# Side-chain changes in a minibinder against a NERD domain-containing protein

A tryptophan on a target helix, followed along that helix by three lysines, was the most distinctive residue of the site studied here. The target was a NERD domain-containing protein from Rhodospirillales, and the binder was a helical minibinder of 63 residues. Nothing was measured experimentally: all structures and effects on binding were computed predictions.

Target sequence: MKGFLARLATYPFRLAWRAVFGTAAERKGRRAELRVIRKLEGRGIPCLHDVYVKHKNGVWTQVDVICFLGDRIGVIEVKDYSGVTRVVPAEAVWKVSYGLFRSHGMRNPLWQNAKHIKALKGRFPGAWYENAVALMGRARGSAENVWNGVPDWMPAPEKRAAREAWDAIVEHDRSMDKGWAGKEHMAWIRKRI

Starting binder sequence: MFLFDKNFDKKKLREFAEKAYEVYKKNKDFEVVFELFKKSGYSKKERDVLFIYFLLIYILNED

Structure prediction before any mutation:
Amino acid sequence: MKGFLARLATYPFRLAWRAVFGTAAERKGRRAELRVIRKLEGRGIPCLHDVYVKHKNGVWTQVDVICFLGDRIGVIEVKDYSGVTRVVPAEAVWKVSYGLFRSHGMRNPLWQNAKHIKALKGRFPGAWYENAVALMGRARGSAENVWNGVPDWMPAPEKRAAREAWDAIVEHDRSMDKGWAGKEHMAWIRKRI
Amino acid sequence: MFLFDKNFDKKKLREFAEKAYEVYKKNKDFEVVFELFKKSGYSKKERDVLFIYFLLIYILNED
Repeated sequence: MKGFLARLATYPFRLAWRAVFGTAAERKGRRAELRVIRKLEGRGIPCLHDVYVKHKNGVWTQVDVICFLGDRIGVIEVKDYSGVTRVVPAEAVWKVSYGLFRSHGMRNPLWQNAKHIKALKGRFPGAWYENAVALMGRARGSAENVWNGVPDWMPAPEKRAAREAWDAIVEHDRSMDKGWAGKEHMAWIRKRI
Repeated sequence: MFLFDKNFDKKKLREFAEKAYEVYKKNKDFEVVFELFKKSGYSKKERDVLFIYFLLIYILNED
């Protein structure tokens, strides 16, 4: 009985839980993802958050935001550093600076998100998947598929392939959240990440 | 997206990205691709286009 009750749907609860109870960085990252989702949903764009999908080779990946644009599926990697991100698409590591002498590297988010898209496309084929990086902090430079803030997307007329892929992704995400398996799912992902 | 520099050869860049993908497949190492782009002699803007082409090729191909 206890495990059954814990299997209740977790979309705002799961999101809110991590925004409140994670480390400071996890809390900040989750709040940024919520801001992206709220903006897109306010435009009539349905979203999913924190979706886990397995590549064909058995490796799991976590996708920040997936959304339904009507004619295609949007896949968004969200970054919210307080420093200034240097946008350099053709480099493996992007620099985030906090003044003249403090910085760190971030793995190229366009590449990281392309890996997410490949997993999604492999599991849910047929749709066009659009890569986006949402930089919710400050950025220097620009690039295709990199947004200074929430992508400026609007709903478009539906294409059958996109609707079918979206519905399958939604069903997949719902099945991952059922019951006590959701808690075991999180433990499993922690071991695998 | 619509602001691509008209002064570079898109076909040549696409062909280079296809070659970079073959190197990626052989090595299973993404860092090798970035080194190829650094050594290409292409400008910064051209390398950005190369990378976008490479990502599209990567996404469209099977693992």

In the starting model, this tryptophan, Trp111, was surrounded by binder residues Tyr24, Phe30, Leu55 and Tyr58. The binder's third helix supplied much of the interface, reaching from target Pro89 and Ala90 to Lys118 and Trp128, while its acidic tail paired with target Lys56 and Lys118. Each mutant was made from, and compared with, the best design up to that point, termed the incumbent.

(1) For isoleucine 59 to glycine, the model predicted greatly impaired binding. Ile59, on the binder's third helix, had rested against target Ala114 and Ile117, and the mutant could not be placed reliably. Glycine removes that hydrophobic contact and tends to loosen helices, a cost that nothing in this design appeared to offset.

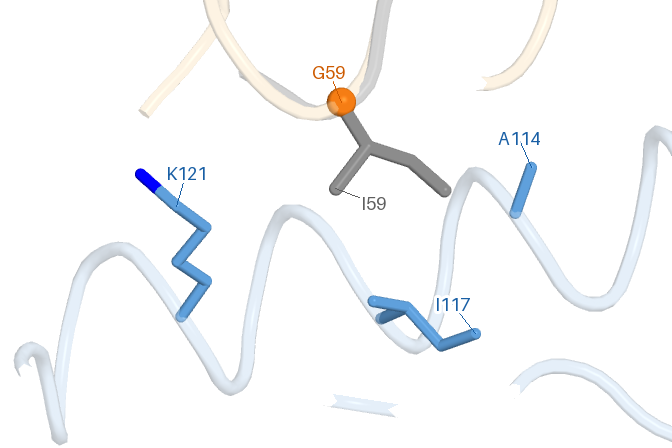
Isoleucine 59 to glycine, overlaid on the earlier pose, with the old side chain in gray, the new residue in orange and target Ala114, Ile117 and Lys121 in blue. These views use one predicted model apiece and draw its polar contacts as dashes; a bond that most other predictions lack is treated as absent in the text.

(2) Judged against the incumbent, arginine 47 to leucine with aspartate 48 to serine conferred much weaker predicted binding. Early in the third helix, Arg47 had grazed target Ala90 and Asp48 had lain against Pro89. No dependable pose emerged, and the effects of the two changes could not be separated.

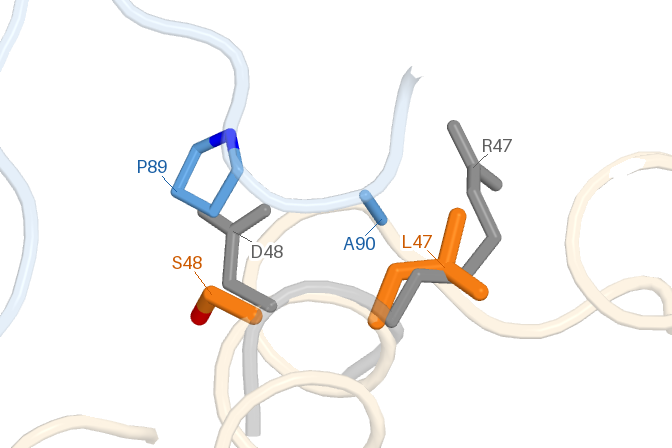
Arginine 47 to leucine and aspartate 48 to serine, overlaid on the earlier pose beside target Pro89 and Ala90.

(3) Tyrosine 21 to glycine was predicted to be strongly affinity-lowering. Tyr21, on the first helix, had only brushed target Lys118, which hardly explained the loss of a well-defined complex. Replacing a large ring with glycine may instead have destabilized the binder's own fold.

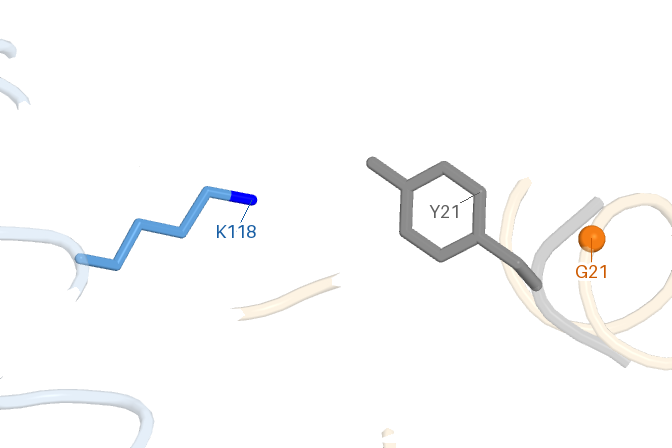
Tyrosine 21 to glycine, superposed on the earlier pose near target Lys118.

(4) For asparagine 61 to tyrosine with glutamate 62 to tryptophan, the computed verdict was binding far weaker than the incumbent's. In the binder's tail, Asn61 had made a backbone hydrogen bond to target Lys118, and Glu62 a salt bridge with Lys56. The mutant's placement was uncertain; two aromatic rings may have suited this charged surface poorly.

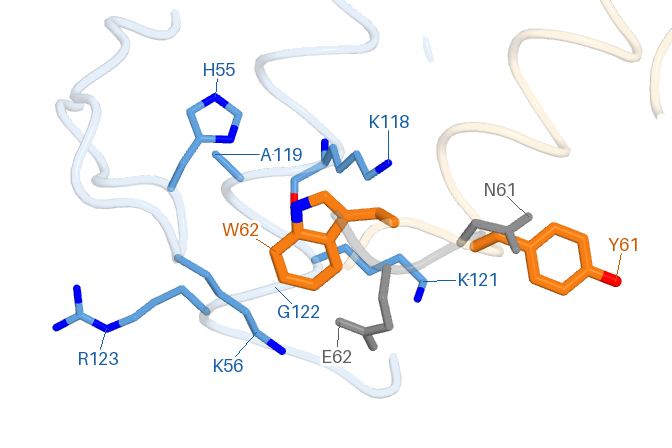
Asparagine 61 to tyrosine and glutamate 62 to tryptophan, overlaid on the earlier pose near target Lys56, Lys118 and Lys121.

(5) According to the model, isoleucine 52 to tryptophan with isoleucine 59 to valine likely diminished binding by a wide margin. Ile52 had contacted target Glu144, and Ile59 had covered Ala114 and Ile117. With no trustworthy pose to inspect, crowding at the first position and lost packing at the second were both plausible.

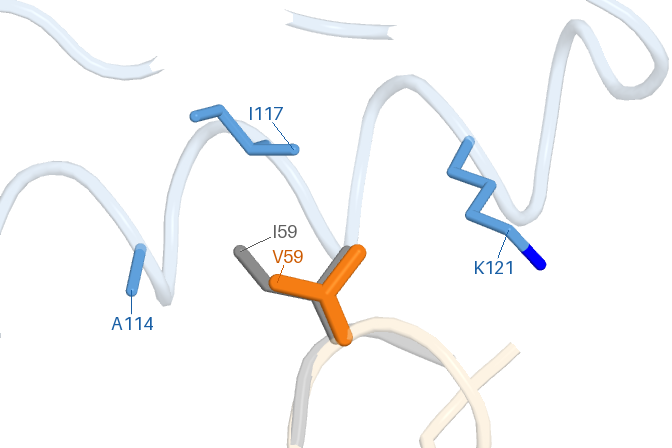
Isoleucine 59 to valine, superposed on the earlier pose with target Ala114, Ile117 and Lys121.

(6) For the mutant combining methionine 1 to leucine and phenylalanine 51 to tryptophan, predicted affinity fell steeply. The binder's terminal Met1 had touched target Glu144, while Phe51, on the third helix, had sat among Pro89, Ala90, Asn108 and Leu110. The model found no convincing complex. The larger ring may not have fitted, although neither change was tested alone.

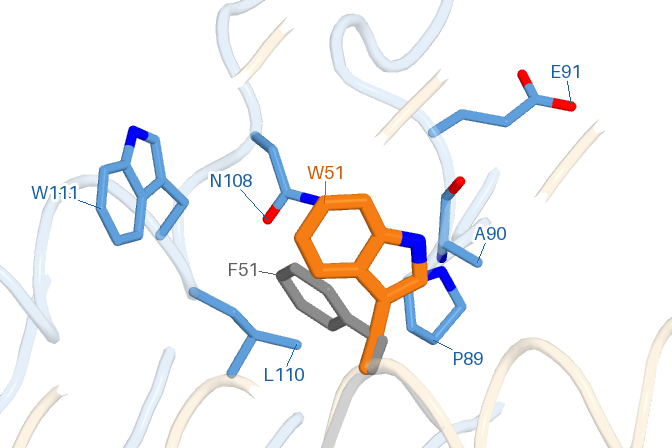
Phenylalanine 51 to tryptophan, overlaid on the earlier pose among target Pro89, Ala90, Asn108 and Leu110.

(7) For glutamate 31 to aspartate with asparagine 61 to serine, the model predicted improved binding. On the second helix, Glu31 had scarcely reached target Ala92, whereas Asp31 formed a salt bridge with Arg107. Ser61 kept the backbone hydrogen bond to target Lys118, and binder Glu62 lost its bridge to Lys56. The new charge pair may have helped, but neither change was isolated. Both were carried forward in the new incumbent.

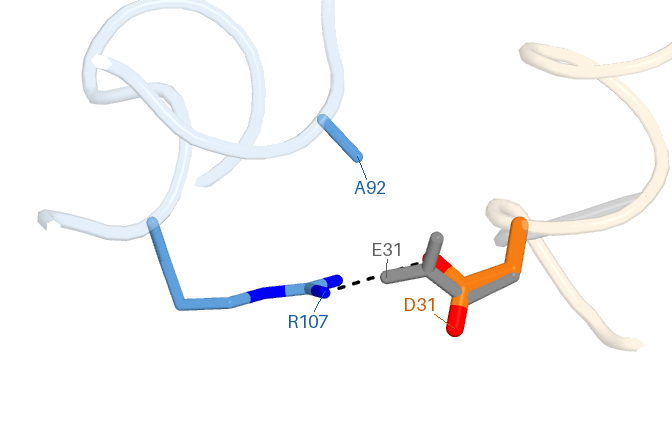
Glutamate 31 to aspartate, with target Ala92 and Arg107.

(8) Against this new incumbent, isoleucine 59 to glycine conferred sharply diminished binding in the model. Packing against target Ala114 and Ile117 gave way to a backbone hydrogen bond to Lys121, and binder Ser61 now bonded to Lys118 through its side chain instead of its backbone. These polar contacts apparently did not repay the lost hydrophobic one.

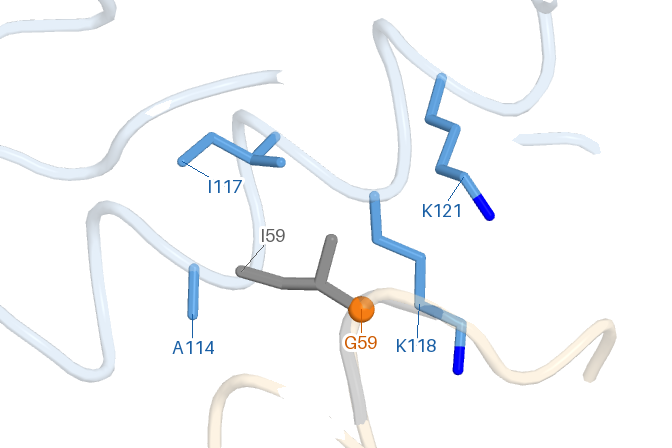
Isoleucine 59 to glycine, with target Ala114, Ile117, Lys118 and Lys121.

(9) Leucine 56 to aspartate with isoleucine 59 to glycine was computed to be severely affinity-lowering. Leu56 had leaned on target Trp128, one helical turn from the contact of Ile59 with Ala114 and Ile117. The mutant had no reliable pose. Since the glycine alone had been so costly, little could be inferred about the aspartate.

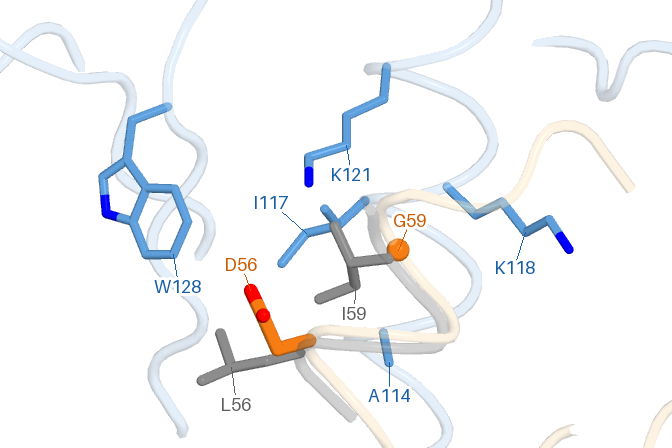
Leucine 56 to aspartate and isoleucine 59 to glycine, with target Ala114, Ile117 and Trp128.

(10) With lysine 44 to isoleucine and isoleucine 52 to valine, predicted binding was greatly weakened relative to the incumbent. Both lay on the third helix, where Lys44 had made no lasting target contact and Ile52 had met Glu144. The complex became ill-defined, possibly through a shorter reach at position 52 or an effect of position 44 on the helix itself.

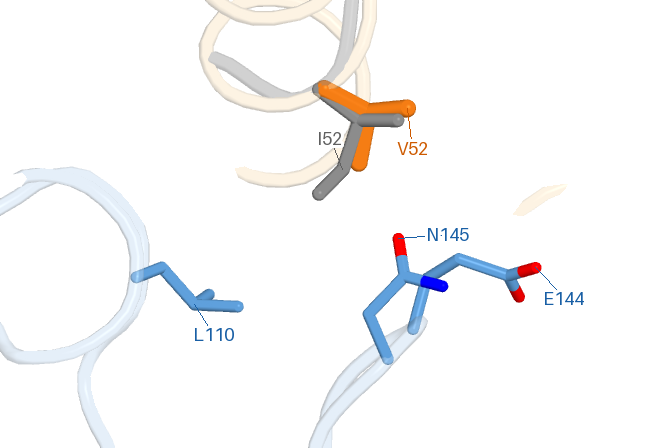
Isoleucine 52 to valine, overlaid on the earlier pose near target Leu110, Glu144 and Asn145.

(11) According to the model, isoleucine 59 to glycine with leucine 60 to asparagine likely enhanced binding. Leu60 had only skimmed target Lys121 and Trp128, but Asn60 settled against Trp128 and Tyr129 and hydrogen-bonded to the Tyr129 backbone. Gly59 retained only faint contacts. Elsewhere, binder Lys10 paired with target Glu144 and Ile52 gained Pro89 and Asn145, while Asp31 lost Arg107 and both Phe34 and Phe51 lost Asn108.

Mutant 8 carried the same glycine on the same parent, so the asparagine accounted for the difference. An amide can bond to the backbone of a strand as leucine cannot, which probably gave the helix a new anchor. Whether it needed the neighbouring glycine was untested. This mutant became the incumbent.

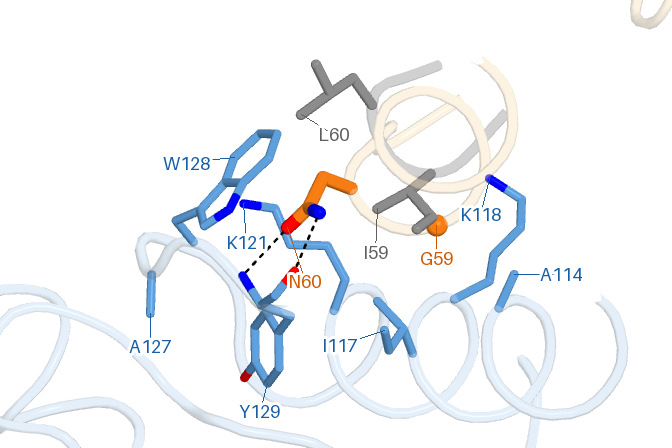
Isoleucine 59 to glycine and leucine 60 to asparagine, with target Ala114, Ile117, Trp128 and Tyr129.

(12) For phenylalanine 30 to threonine, the model predicted impaired binding. Phe30, on the second helix, had packed against target Trp111, which threonine hardly reached. Binder Phe34 also lost Glu91 and Ala92, and Asp63 its backbone hydrogen bond to Lys118, although Leu56 gained Glu130. The broad indole seemed to prefer a large nonpolar partner, and Phe30 was retained.

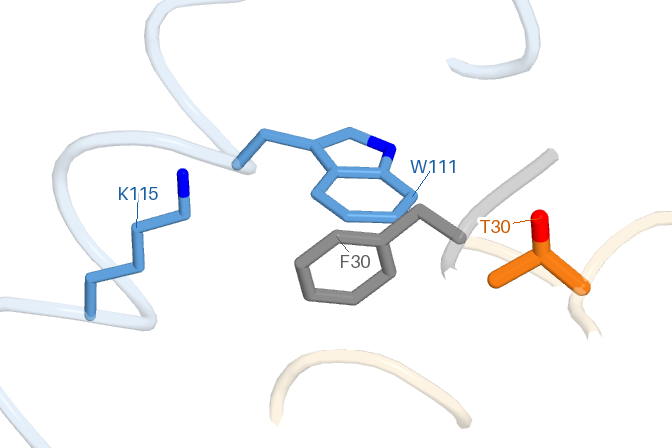
Phenylalanine 30 to threonine, with target Trp111 and Lys115.

(13) Judged against the incumbent, aspartate 48 to serine with glutamate 62 to methionine conferred far poorer predicted binding. Asp48 had contacted target Pro89 and hydrogen-bonded to the Ala90 backbone, while Glu62 had lain along Lys121. As in mutant 2, a pair containing Ser48 left no credible pose, which cast suspicion on that change without isolating it.

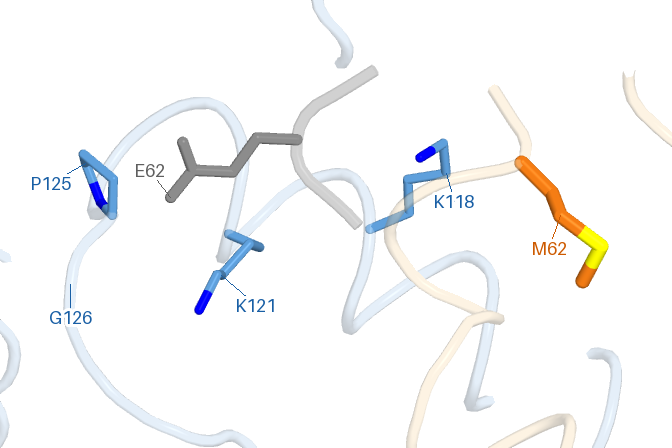
Glutamate 62 to methionine, superposed on the earlier pose near target Lys118, Lys121 and Pro125.

(14) Phenylalanine 51 to asparagine was predicted to be roughly affinity-preserving. Asn51 touched target Pro89 and Ala90 as the ring had done, although binder Tyr58 lost its backbone hydrogen bond to Lys118. An aromatic side chain thus appeared dispensable here, but the incumbent stood.

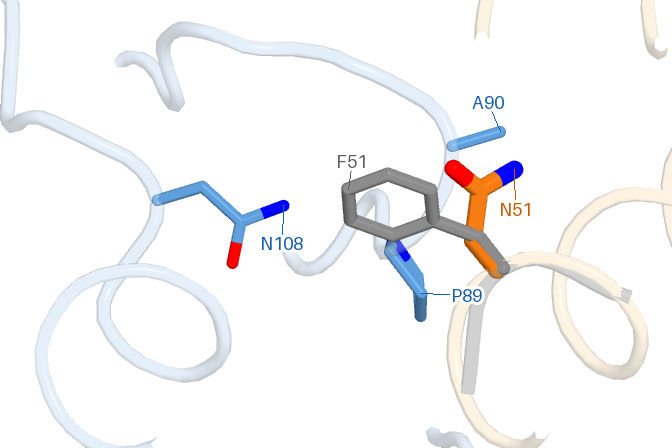
Phenylalanine 51 to asparagine, with target Pro89, Ala90 and Asn108.

(15) For phenylalanine 51 to alanine, the computed verdict was improved binding relative to the incumbent. A methyl group sufficed to contact target Pro89 and Ala90. Binder Phe30 gained Lys115, Asp63 exchanged its backbone hydrogen bond to Lys118 for a salt bridge, and Phe34 lost Glu91 and Ala92. Alanine is smaller than phenylalanine or asparagine and favors helices more, so it may have seated the helix better against the target loop. The change was carried forward.

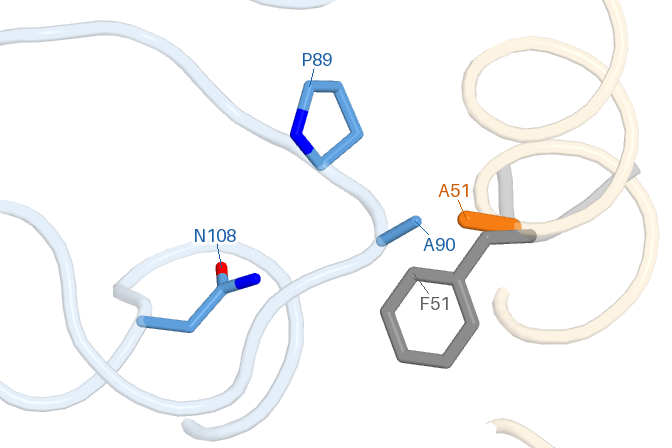
Phenylalanine 51 to alanine, with target Pro89, Ala90 and Asn108.

(16) By the model's account, leucine 56 to aspartate with glutamate 62 to aspartate likely had little effect on binding. Asp56 kept target Trp128 but lost Asn131, and the shorter Asp62 only grazed Lys121. Binder Val33 gained Trp111 and Phe34 regained Glu91 and Ala92, whereas Ile52 lost Pro89 and Tyr58 lost Lys115. These shifts may have cancelled out, and neither change was kept.

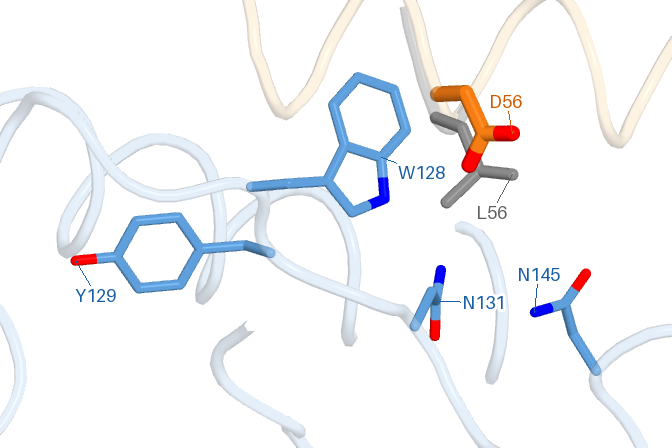
Leucine 56 to aspartate, with target Trp128, Tyr129, Asn131 and Asn145.

(17) For leucine 36 to phenylalanine with leucine 56 to aspartate, predicted affinity stayed about level. Position 36, on the second helix, had no persistent target contact with either side chain. Asp56 again held target Trp128 without Asn131, and binder Asp48 gained a hydrogen bond to the Ala90 backbone. Position 56 seemed tolerant of charge in this background, and the incumbent remained.

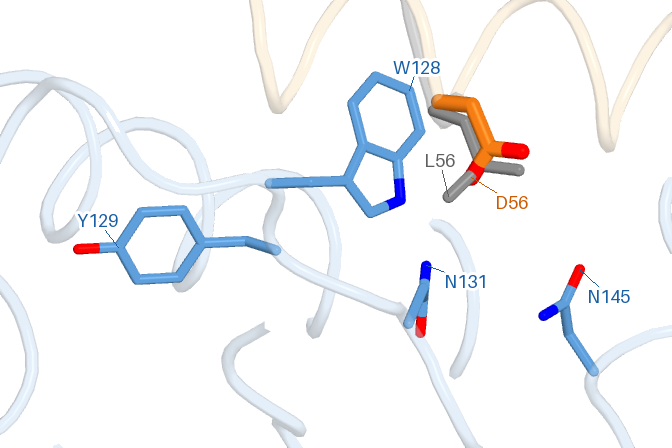
Leucine 56 to aspartate, beside target Trp128, Tyr129, Asn131 and Asn145.

(18) For glutamate 62 to glutamine, the model predicted essentially unaltered binding. The neutral amide lay against target Lys121 just as the acid had, suggesting that this tail contact did not depend on charge. The change was not adopted.

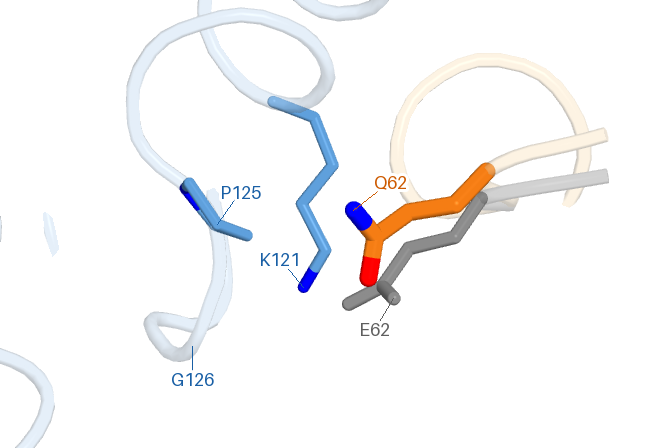
Glutamate 62 to glutamine, with target Lys121, Pro125 and Gly126.

The best design overall was mutant 15, which differed from the start by Asp31, Ala51, Gly59, Asn60 and Ser61. Its predicted binding was far better than that of the starting design, and its interface was modelled with confidence.

Final binder sequence: MFLFDKNFDKKKLREFAEKAYEVYKKNKDFDVVFELFKKSGYSKKERDVLAIYFLLIYGNSED

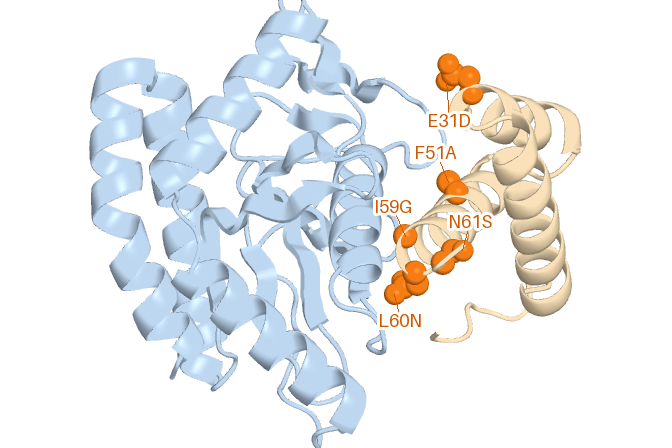
The whole final complex, with the target in pale blue, the binder in pale orange and the side chains that differ from the start as orange spheres.

Taken together, the predictions favored a binder that enclosed target Trp111 and the adjoining helix face in large hydrophobic side chains. Phe30, Phe34 and Leu55 met the tryptophan itself, and Tyr58 covered Ala114, Lys115 and Lys118, although only Phe30 was tested. At the target's Pro89 and Ala90 loop, they favored a small, helix-forming residue at binder position 51, flanked by Asp48 and Ile52. Near target Trp128 and Tyr129, they favored an amide at position 60 that could bond to the strand backbone. The polar tail engaged target Lys118 through the backbone of Ser61 and the charge of Asp63, whereas positions 56 and 62 tolerated the polar replacements tried in the final background.

The predictions argued against shrinking Phe30 to threonine, replacing Tyr21 with glycine, or removing the Ile59 side chain without Asn60 beside it. Less certainly, because these changes came only in pairs, they also argued against serine at position 48, tryptophan at 51, tryptophan or valine at 52, and aromatic residues at 61 and 62.